The binder covers a helical stretch of a WYL domain-containing protein from Pseudomonadota, along with neighbouring strands and loops. It is an antibody Fv, numbered sequentially along each chain. All structures and binding outcomes here are computed, not measured.

Target: MNEMSSPVETARSGPPPSPATIFEAIVKQQAVAASYNRGEVTLAPHVIYTRHDEIYVDAITLDRDGRPPKEEKLGAFKLSGLAGLRITPRRFTPSALFDPKDKRYEGTLLMAVEQG

Starting design and first lead: VH: EVQLVESGGGLVQPGGSLRLSCAASGFTLNGVLMNWVRQAPGKGLEWVGEIFSYKRVVTTHYAESVKGRFTISRDDSKNSLYLQMNSLKTEDTAVYYCARKIFGKDSKGTFINYLDPWGQGTTVTVSS VL: DIVMTQTPLSLSVTPGQPASISCKSSQSLVRGEEYTDLNWVLQKPGQSPQRLIYEVSNRDSGVPDRFSGSGSGTDFTLKISRVEAEDVGVYYCMQSIEGITFGQGTKLEIK

In silico complex, binder last:
């Protein structure tokens, strides 16, 4: 059930998500905000890649519905499901949970955070 | 040398259709975000839409003024993208440019997010 | 949508004199503490648009140092310290984060 019918004062239901937003966020290491699976998320995107003819983003969830998660986890998010996708002022540092050599990215990687 | 060359412009009546081409050289379209931008006579630049493609994955986005009438597509074998324009209106009269979107950082760490290069444009005239 | 508003829309300048062009955005273009995605594009007569300044104040390769950009938030300025004949054309500000939108353009002429 979608709870987005209540008075949402933001314009986050705008155009379909673009990979350009994720490319920018990855380069700048800035968190993005979106609606995903009927929840509001703030994500730290680490890699954008393809899987089964879809674009995916593996990201650390920084906030879900106004609450920080209990534990850090690198989750997989389908780009097409990130409604109202936009960059936020919040920066992040790449997480140790992200392994750019993971086989899921072999031959499918479009862009990943630089790890210093 | 990175280059973009548009073609396919011409004179068409309102309600008609036209297909524009943009041939890329010096890079492959696979994994690159490309844009169409237009310029009506004596007017400024107006974004028309974008296409991103990687292997079989293709995503497109359009300005509201053209949504439902214009379709952007690609042909990997010719390293080219296309703008199919249907139900043309007089306000679609413009020079149409294709342009590549660039992401990255310069040597000082400054974010790069702009269009480069631009093609030389192809003219579409919608007139009865 | 982010609306970009330029003033003036037309500017006639005596060679050697300065020129100043304002661009205002309907929303802040600030992305993080030190990043503002505001670019300037120049279209010379009979040519396609070309990159001039990126990230508010950074000149593209080959752009003379008489061009400078400044501003923050929603309020940006392009200055030419000494206008030369080769500077004629239409100057656009643009943002490319939430879609791509351009200002109306400022036509620079030599008087």
């Amino acid at each position: 059930m979608n709870e987005m019918s209540s008075p949402v004062e933001t314009a986050r239901s705008g155009p379909p998500p673009s990979p350009a937003t994720i490319f920018e966020a990855i380069v700048k290491q800035q968190a993005v905000a979106a609606s995903y699976n009927r929840g509001e998320v703030t994500l730290a995107p680490h890699v954008i890649y393809t899987r089964h003819d879809e674009i995916y983003v593996d990201a650390i969830t920084l906030d879900r519905d106004g609450r920080p998660p209990k534990e850090e986890k690198l989750g997989a998010f389908k780009l097409s499901g990130l409604a109202g996708l936009r960059i936020t002022p919040r920066r992040f540092t790449p997480s140790a949970l992200f392994d750019p050599k993971d086989k899921r990215y072999e031959g499918t990687l479009l862009m990943a955070v630089e790890q210093g | 040398e990175v280059q973009l060359v548009e073609s396919g412009g011409g004179l068409v009546q309102p309600g008609g259709s036209l297909r524009l081409s943009c041939a890329a050289s010096g890079f492959t379209l696979n994994g690159v975000l490309m844009n169409w931008v237009r310029q009506a006579p004596g007017k400024g630049l107006e974004w028309v839409g974008e296409i991103f493609s990687y292997k079989r994955v293709v995503t497109t986005h359009y300005a509201e003024s053209v949504k439902g009438r214009f379709t952007i597509s690609r042909d990997d074998s010719k390293n080219s993208l296309y703008l199919q324009m249907n139900s043309l209106k007089t306000e679609d009269t413009a020079v149409y440019y294709c342009a590549r979107k660039i992401f990255g950082k310069d040597s000082k760490g400054t974010f790069i997010n702009y269009l480069d290069p631009w093609g030389q444009g192809t003219t579409v005239t919608v007139s009865s | 949508d982010i609306v970009m508003t330029q003033t003036p829309l037309s500017l006639s300048v005596t060679p050697g004199q300065p020129a100043s062009i304002s661009c205002k955005s309907s929303q802040s273009l600030v992305r993080g503490e030190e990043y503002t995605d505001l670019n300037w594009v120049l279209q010379k007569p009979g040519q396609s648009p070309q990159r001039l300044i990126y990230e508010v104040s950074n000149r593209d390769s080959g752009v003379p140092d008489r061009f400078s950009g400044s501003g923050s938030g929603t309020d940006f300025t392009l200055k030419i310290s000494r206008v030369e004949a080769e500077d004629v054309g239409v100057y656009y500000c643009m943002q490319s984060i939430e879609g791509i939108t351009f200002g109306q353009g400022t036509k620079l002429e030599i008087k």

## Variant 1

Scored phenylalanine in place of heavy-chain Leu33, tryptophan in place of Tyr54 and valine in place of Phe111, all on that chain. Predicted verdict: loss.

Phe33 reaches more of the target helix, but Trp54 drops the hydrogen bond to the target's Gly107 backbone, and the shorter Val111 loses target Val27. Those losses may outweigh the added packing.

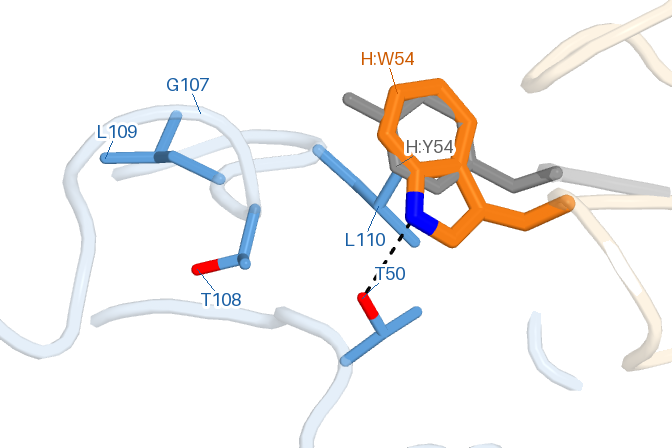
Tryptophan (orange) in place of heavy-chain Tyr54 (gray), with target Thr50, Gly107 and Leu110 (blue). Each close-up shows one of several predicted models, with close polar atoms joined by dashes; a bond that most other predictions lack is treated as absent in the text.

## Variant 2

For isoleucine in place of heavy-chain Leu33, with serine and leucine in place of light-chain Gly32 and Asp37, predicted binding is lower.

Leu33 sat against target Ala20, and Asp37 near the similarly charged target Glu24. No reliable pose emerges to explain the drop.

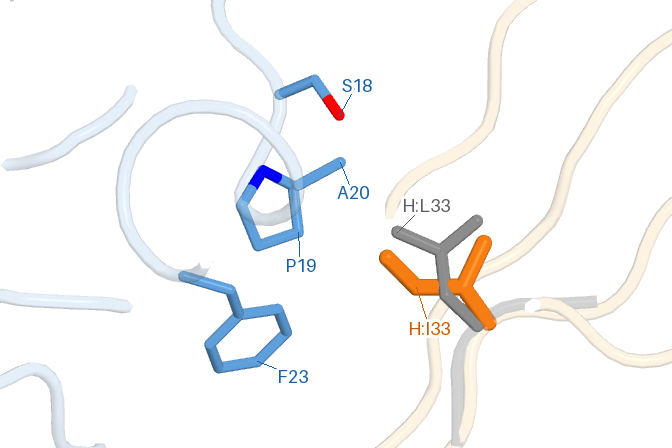
Isoleucine in place of heavy-chain Leu33, with target Ala20 and Phe23.

## Variant 3

After putting tyrosine in place of heavy-chain Phe103 and aspartate in place of light-chain Tyr35, the binder is predicted to hold on about as tightly as the current lead.

Tyr103 keeps the ring's contacts with target Ala20, Phe23 and Glu24. Asp35 still meets target Lys28 and adds a salt bridge to target Arg91. Neither swap is kept.

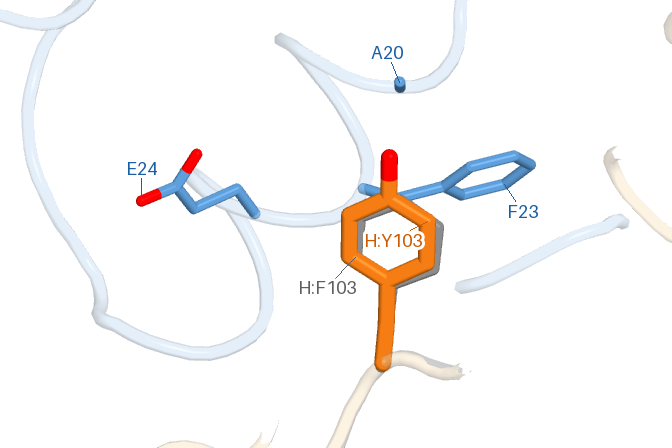
Tyrosine in place of heavy-chain Phe103, with target Ala20, Phe23 and Glu24.

## Variant 4

Against the target, the form with tryptophan and threonine in place of heavy-chain Leu33 and Glu50, plus histidine in place of light-chain Asp37, is predicted to perform worse.

Glu50 hydrogen-bonded to target Ser18, which threonine may be too short to reach, but the new pose is uncertain.

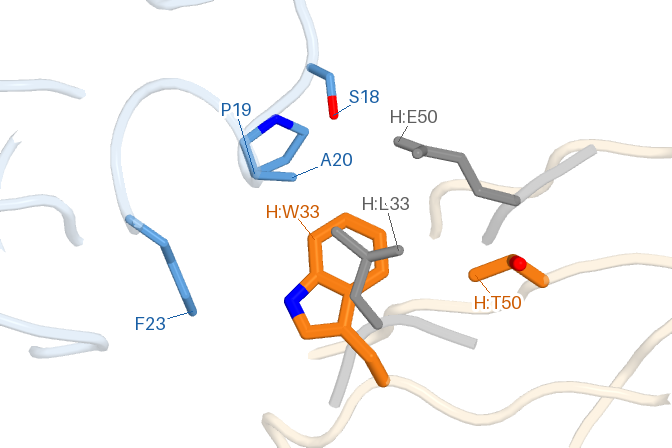
Tryptophan and threonine in place of heavy-chain Leu33 and Glu50, with target Ser18 and Ala20.

## Variant 5

Carrying isoleucine, alanine and methionine in place of heavy-chain Leu33, Tyr54 and Phe111, plus serine in place of light-chain Gly32, the binder forms a stronger predicted interaction. This becomes the current lead.

Ile33 adds target Phe23 to its packing, and Ser32 hydrogen-bonds to target Gln30, which glycine only grazed. Met111 keeps target Val27 and Lys28. Ala54 retains target Leu110 but gives up target Thr50 and Gly107. No single swap can take the credit.

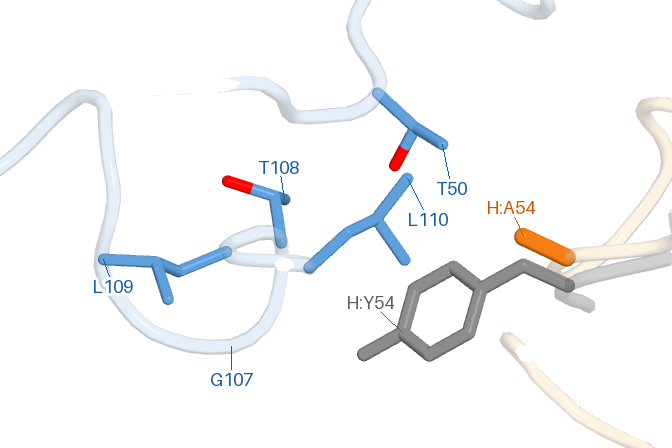
Alanine in place of heavy-chain Tyr54, with target Thr50, Gly107 and Leu110.

## Variant 6

Scored lysine, tyrosine and aspartate in place of heavy-chain Glu50, Gly104 and Asn113, plus glutamate in place of light-chain Asp37. Predicted verdict: a large loss.

Asn113 lay near target Glu24, so an acid there may be repelled. Without a dependable pose, that stays a guess.

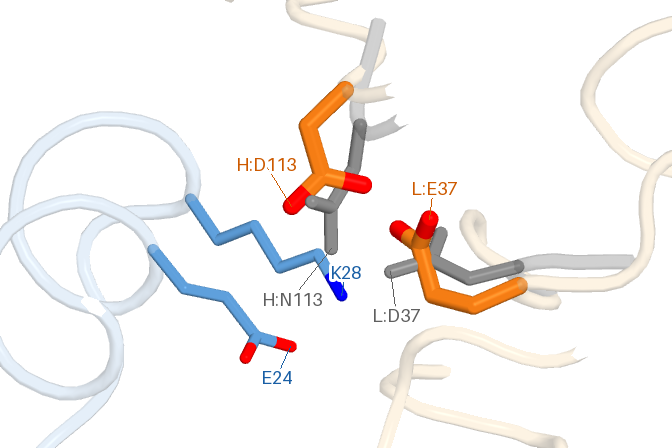
Swaps to light-chain Glu37 and heavy-chain Asp113, laid onto the lead's pose, with target Glu24 and Lys28.

## Variant 7

For phenylalanine in place of heavy-chain Met111, with leucine and tyrosine in place of light-chain Asp37 and Ile97, predicted binding is higher. All three carry forward.

The restored Phe111 spans target Glu24, Val27 and Lys28. Leu37 gives up a salt bridge to target Lys28 but probably relieves repulsion from Glu24. Tyr97 makes no lasting contact. Every swap from variant 2 is now in the current lead, so context evidently matters.

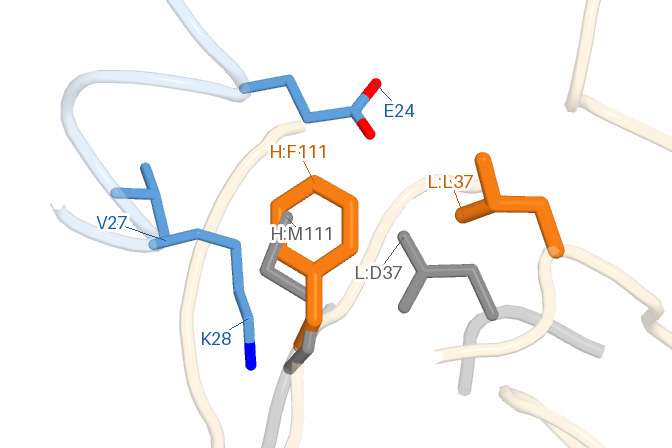
Swaps to heavy-chain Phe111 and light-chain Leu37, with target Glu24, Val27 and Lys28.

## Variant 8

After putting phenylalanine in place of both light-chain Glu34 and Tyr35, the binder is expected to hold on far more loosely.

Position 34 loses its salt bridge to target Arg91. Position 35 still rests on target Lys28 but, without the hydroxyl, loses its hydrogen bond to target Glu24. Either polar link could matter.

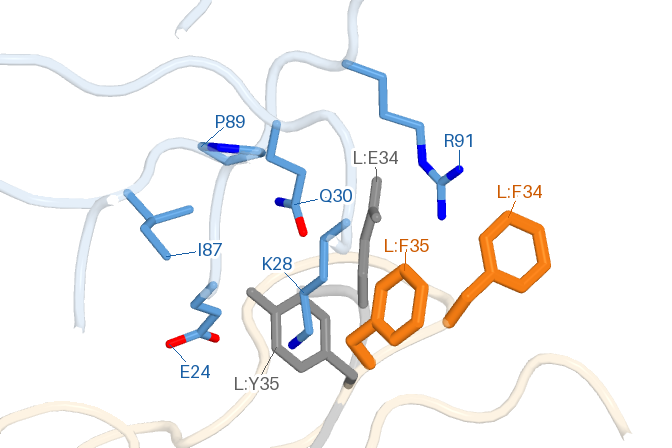
Phenylalanine in place of light-chain Glu34 and Tyr35, with target Glu24, Lys28 and Arg91.

## Variant 9

The form with isoleucine, phenylalanine and proline in place of heavy-chain Phe52, Lys105 and Phe111, plus phenylalanine in place of light-chain Tyr35, is predicted to perform far worse.

Phe52 covered target Pro19, Phe23 and Ile55, while Phe111 lay further along the helix. Removing both rings plausibly costs packing, though the new contacts are unresolved.

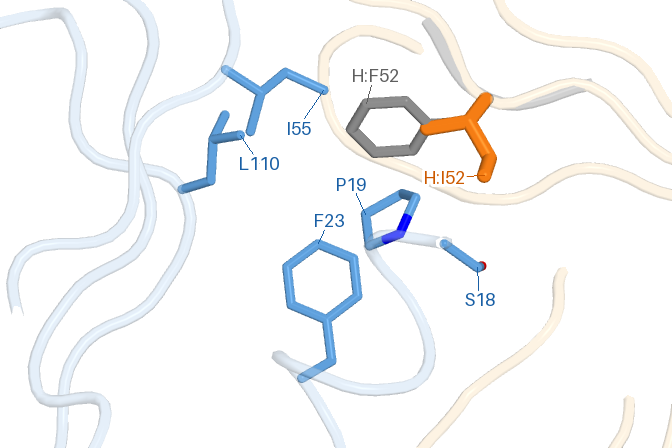
Isoleucine in place of heavy-chain Phe52, laid onto the lead's pose, with target Pro19, Phe23 and Ile55.

## Variant 10

Carrying threonine and leucine in place of heavy-chain Phe52 and Phe111, the binder forms a much weaker predicted interaction.

The pose is again uncertain, but only these two rings change, suggesting that at least one supplies packing its smaller replacement cannot.

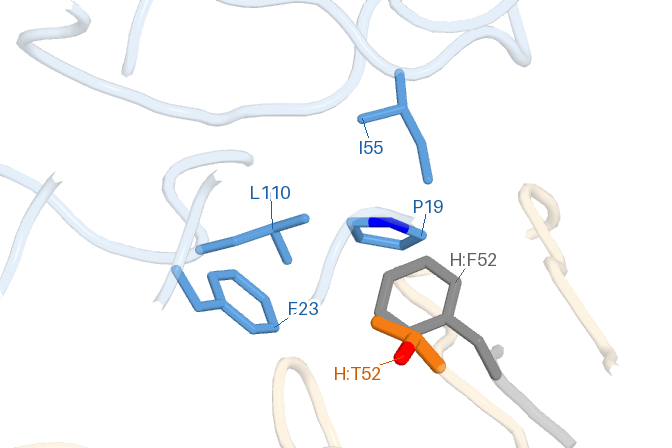
Threonine in place of heavy-chain Phe52, with target Pro19, Phe23 and Ile55.

## Variant 11

Scored asparagine in place of heavy-chain Arg56 and phenylalanine in place of light-chain Tyr35. Predicted verdict: a large loss.

Arg56's salt bridge to target Asp53 becomes a hydrogen bond from neutral asparagine, probably a weaker link. Phe35 again lacks the bond to target Glu24, and light-chain Ser32 loses target Ile87 and Pro89.

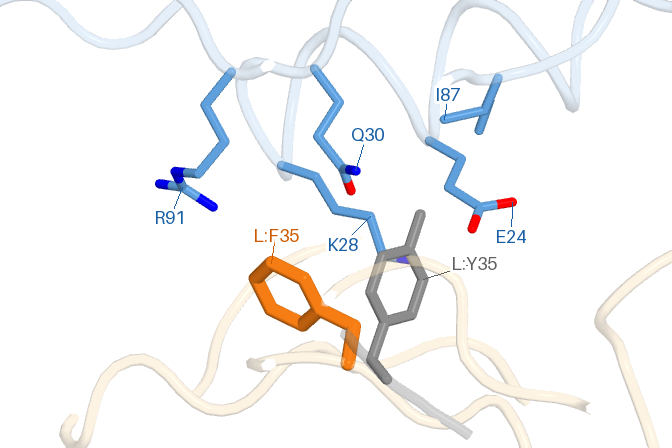
Phenylalanine in place of light-chain Tyr35, with target Glu24 and Lys28.

## Variant 12

For glutamine in place of heavy-chain Lys101 and phenylalanine in place of light-chain Asp60, modelled binding is higher, making this the current lead.

Neither position steadily touches the target, before or after. Light-chain Ser32 trades a hydrogen bond to the target's Ile87 backbone for one to its Gln30, but the contacts do not explain the gain.

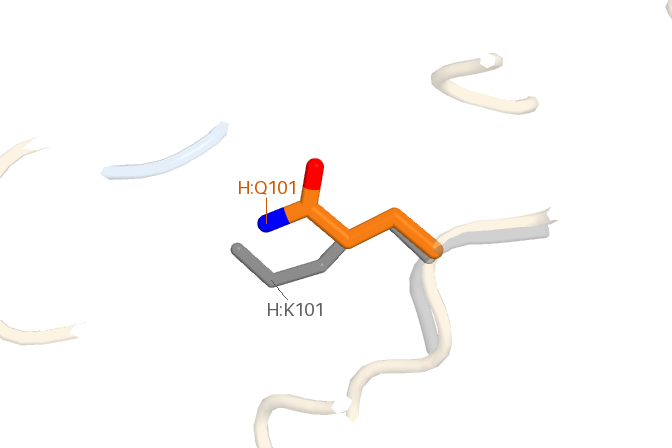
Glutamine in place of heavy-chain Lys101, with no target residue close enough to draw.

## Variant 13

After putting isoleucine in place of heavy-chain Phe52, and aspartate and arginine in place of light-chain Ser32 and Glu34, the binder is predicted to hold on far more loosely.

Ile52 no longer reaches target Ile55, and Arg34 faces target Arg91 with a like charge instead of a salt bridge. Asp32 gains a salt bridge to target Lys28, apparently too little compensation.

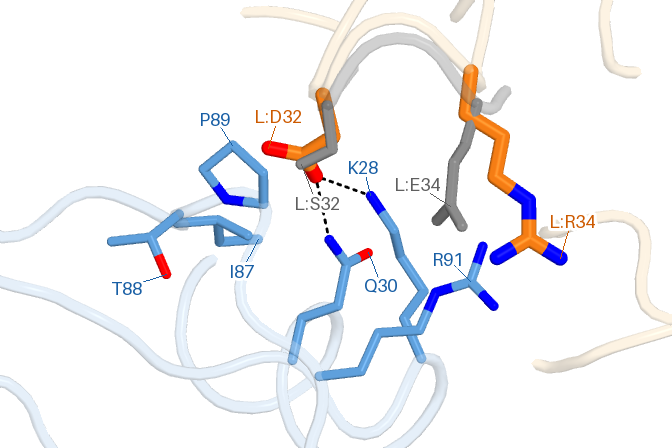
Swaps to light-chain Asp32 and Arg34, with target Lys28, Gln30 and Arg91.

## Variant 14

The form with aspartate and leucine in place of heavy-chain Arg56 and Lys105, plus arginine in place of light-chain Leu37, is expected to perform much worse against the target.

Arg56 and Lys105 formed salt bridges with target Asp53 and Glu114, respectively. Their replacements cannot, which may explain the drop, although no trustworthy pose confirms it.

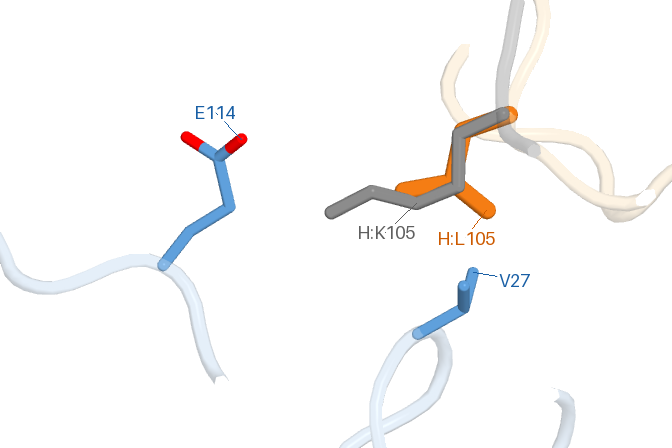
Leucine in place of heavy-chain Lys105, with target Val27 and Glu114.

## Variant 15

Carrying arginine in place of heavy-chain Gly31 and glutamine in place of light-chain Glu34, the binder forms a far weaker computed interaction.

Arg31 adds hydrogen bonds to the backbone of target Gly107 and Leu109, but neutral Gln34 only brushes target Arg91. The pose also shifts, and heavy-chain Lys105 parts from target Glu114. Two lost salt bridges may outweigh the new bonds.

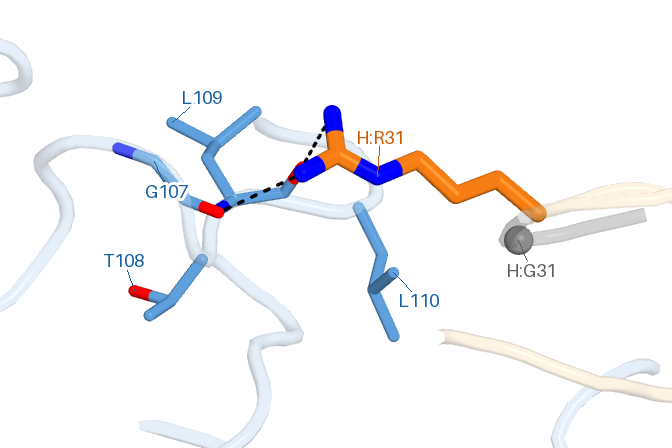
Arginine in place of heavy-chain Gly31, with target Gly107, Leu109 and Leu110.

## What the predictions favor

Variant 12 is the overall best, with far better predicted binding than the start and a confidently modelled interface.

Final design: VH: EVQLVESGGGLVQPGGSLRLSCAASGFTLNGVIMNWVRQAPGKGLEWVGEIFSAKRVVTTHYAESVKGRFTISRDDSKNSLYLQMNSLKTEDTAVYYCARQIFGKDSKGTFINYLDPWGQGTTVTVSS VL: DIVMTQTPLSLSVTPGQPASISCKSSQSLVRSEEYTLLNWVLQKPGQSPQRLIYEVSNRFSGVPDRFSGSGSGTDFTLKISRVEAEDVGVYYCMQSYEGITFGQGTKLEIK

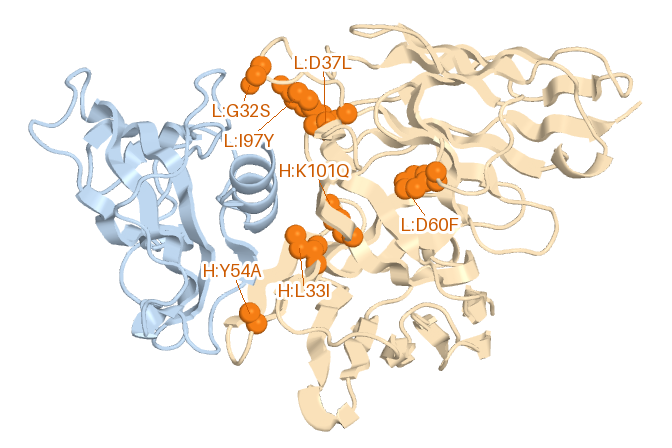
The final complex, with target pale blue, binder pale orange and side chains changed from the start as orange spheres.

The predictions favor aromatic packing along the target helix, from heavy-chain Phe52, Phe103 and Phe111, though methionine also serves at 111. Around that core they favor complementary charges: heavy-chain Arg56 and Lys105 opposite target Asp53 and Glu114, and light-chain Glu34 opposite target Arg91. Hydroxyl-bearing light-chain Ser32 and Tyr35 suit target Gln30 and Glu24, while heavy-chain position 54 tolerates a small side chain.

They argue against shrinking heavy-chain Phe52, neutralizing or reversing those charges, and putting phenylalanine in place of light-chain Tyr35. Since every variant combines swaps, each of these preferences remains an inference.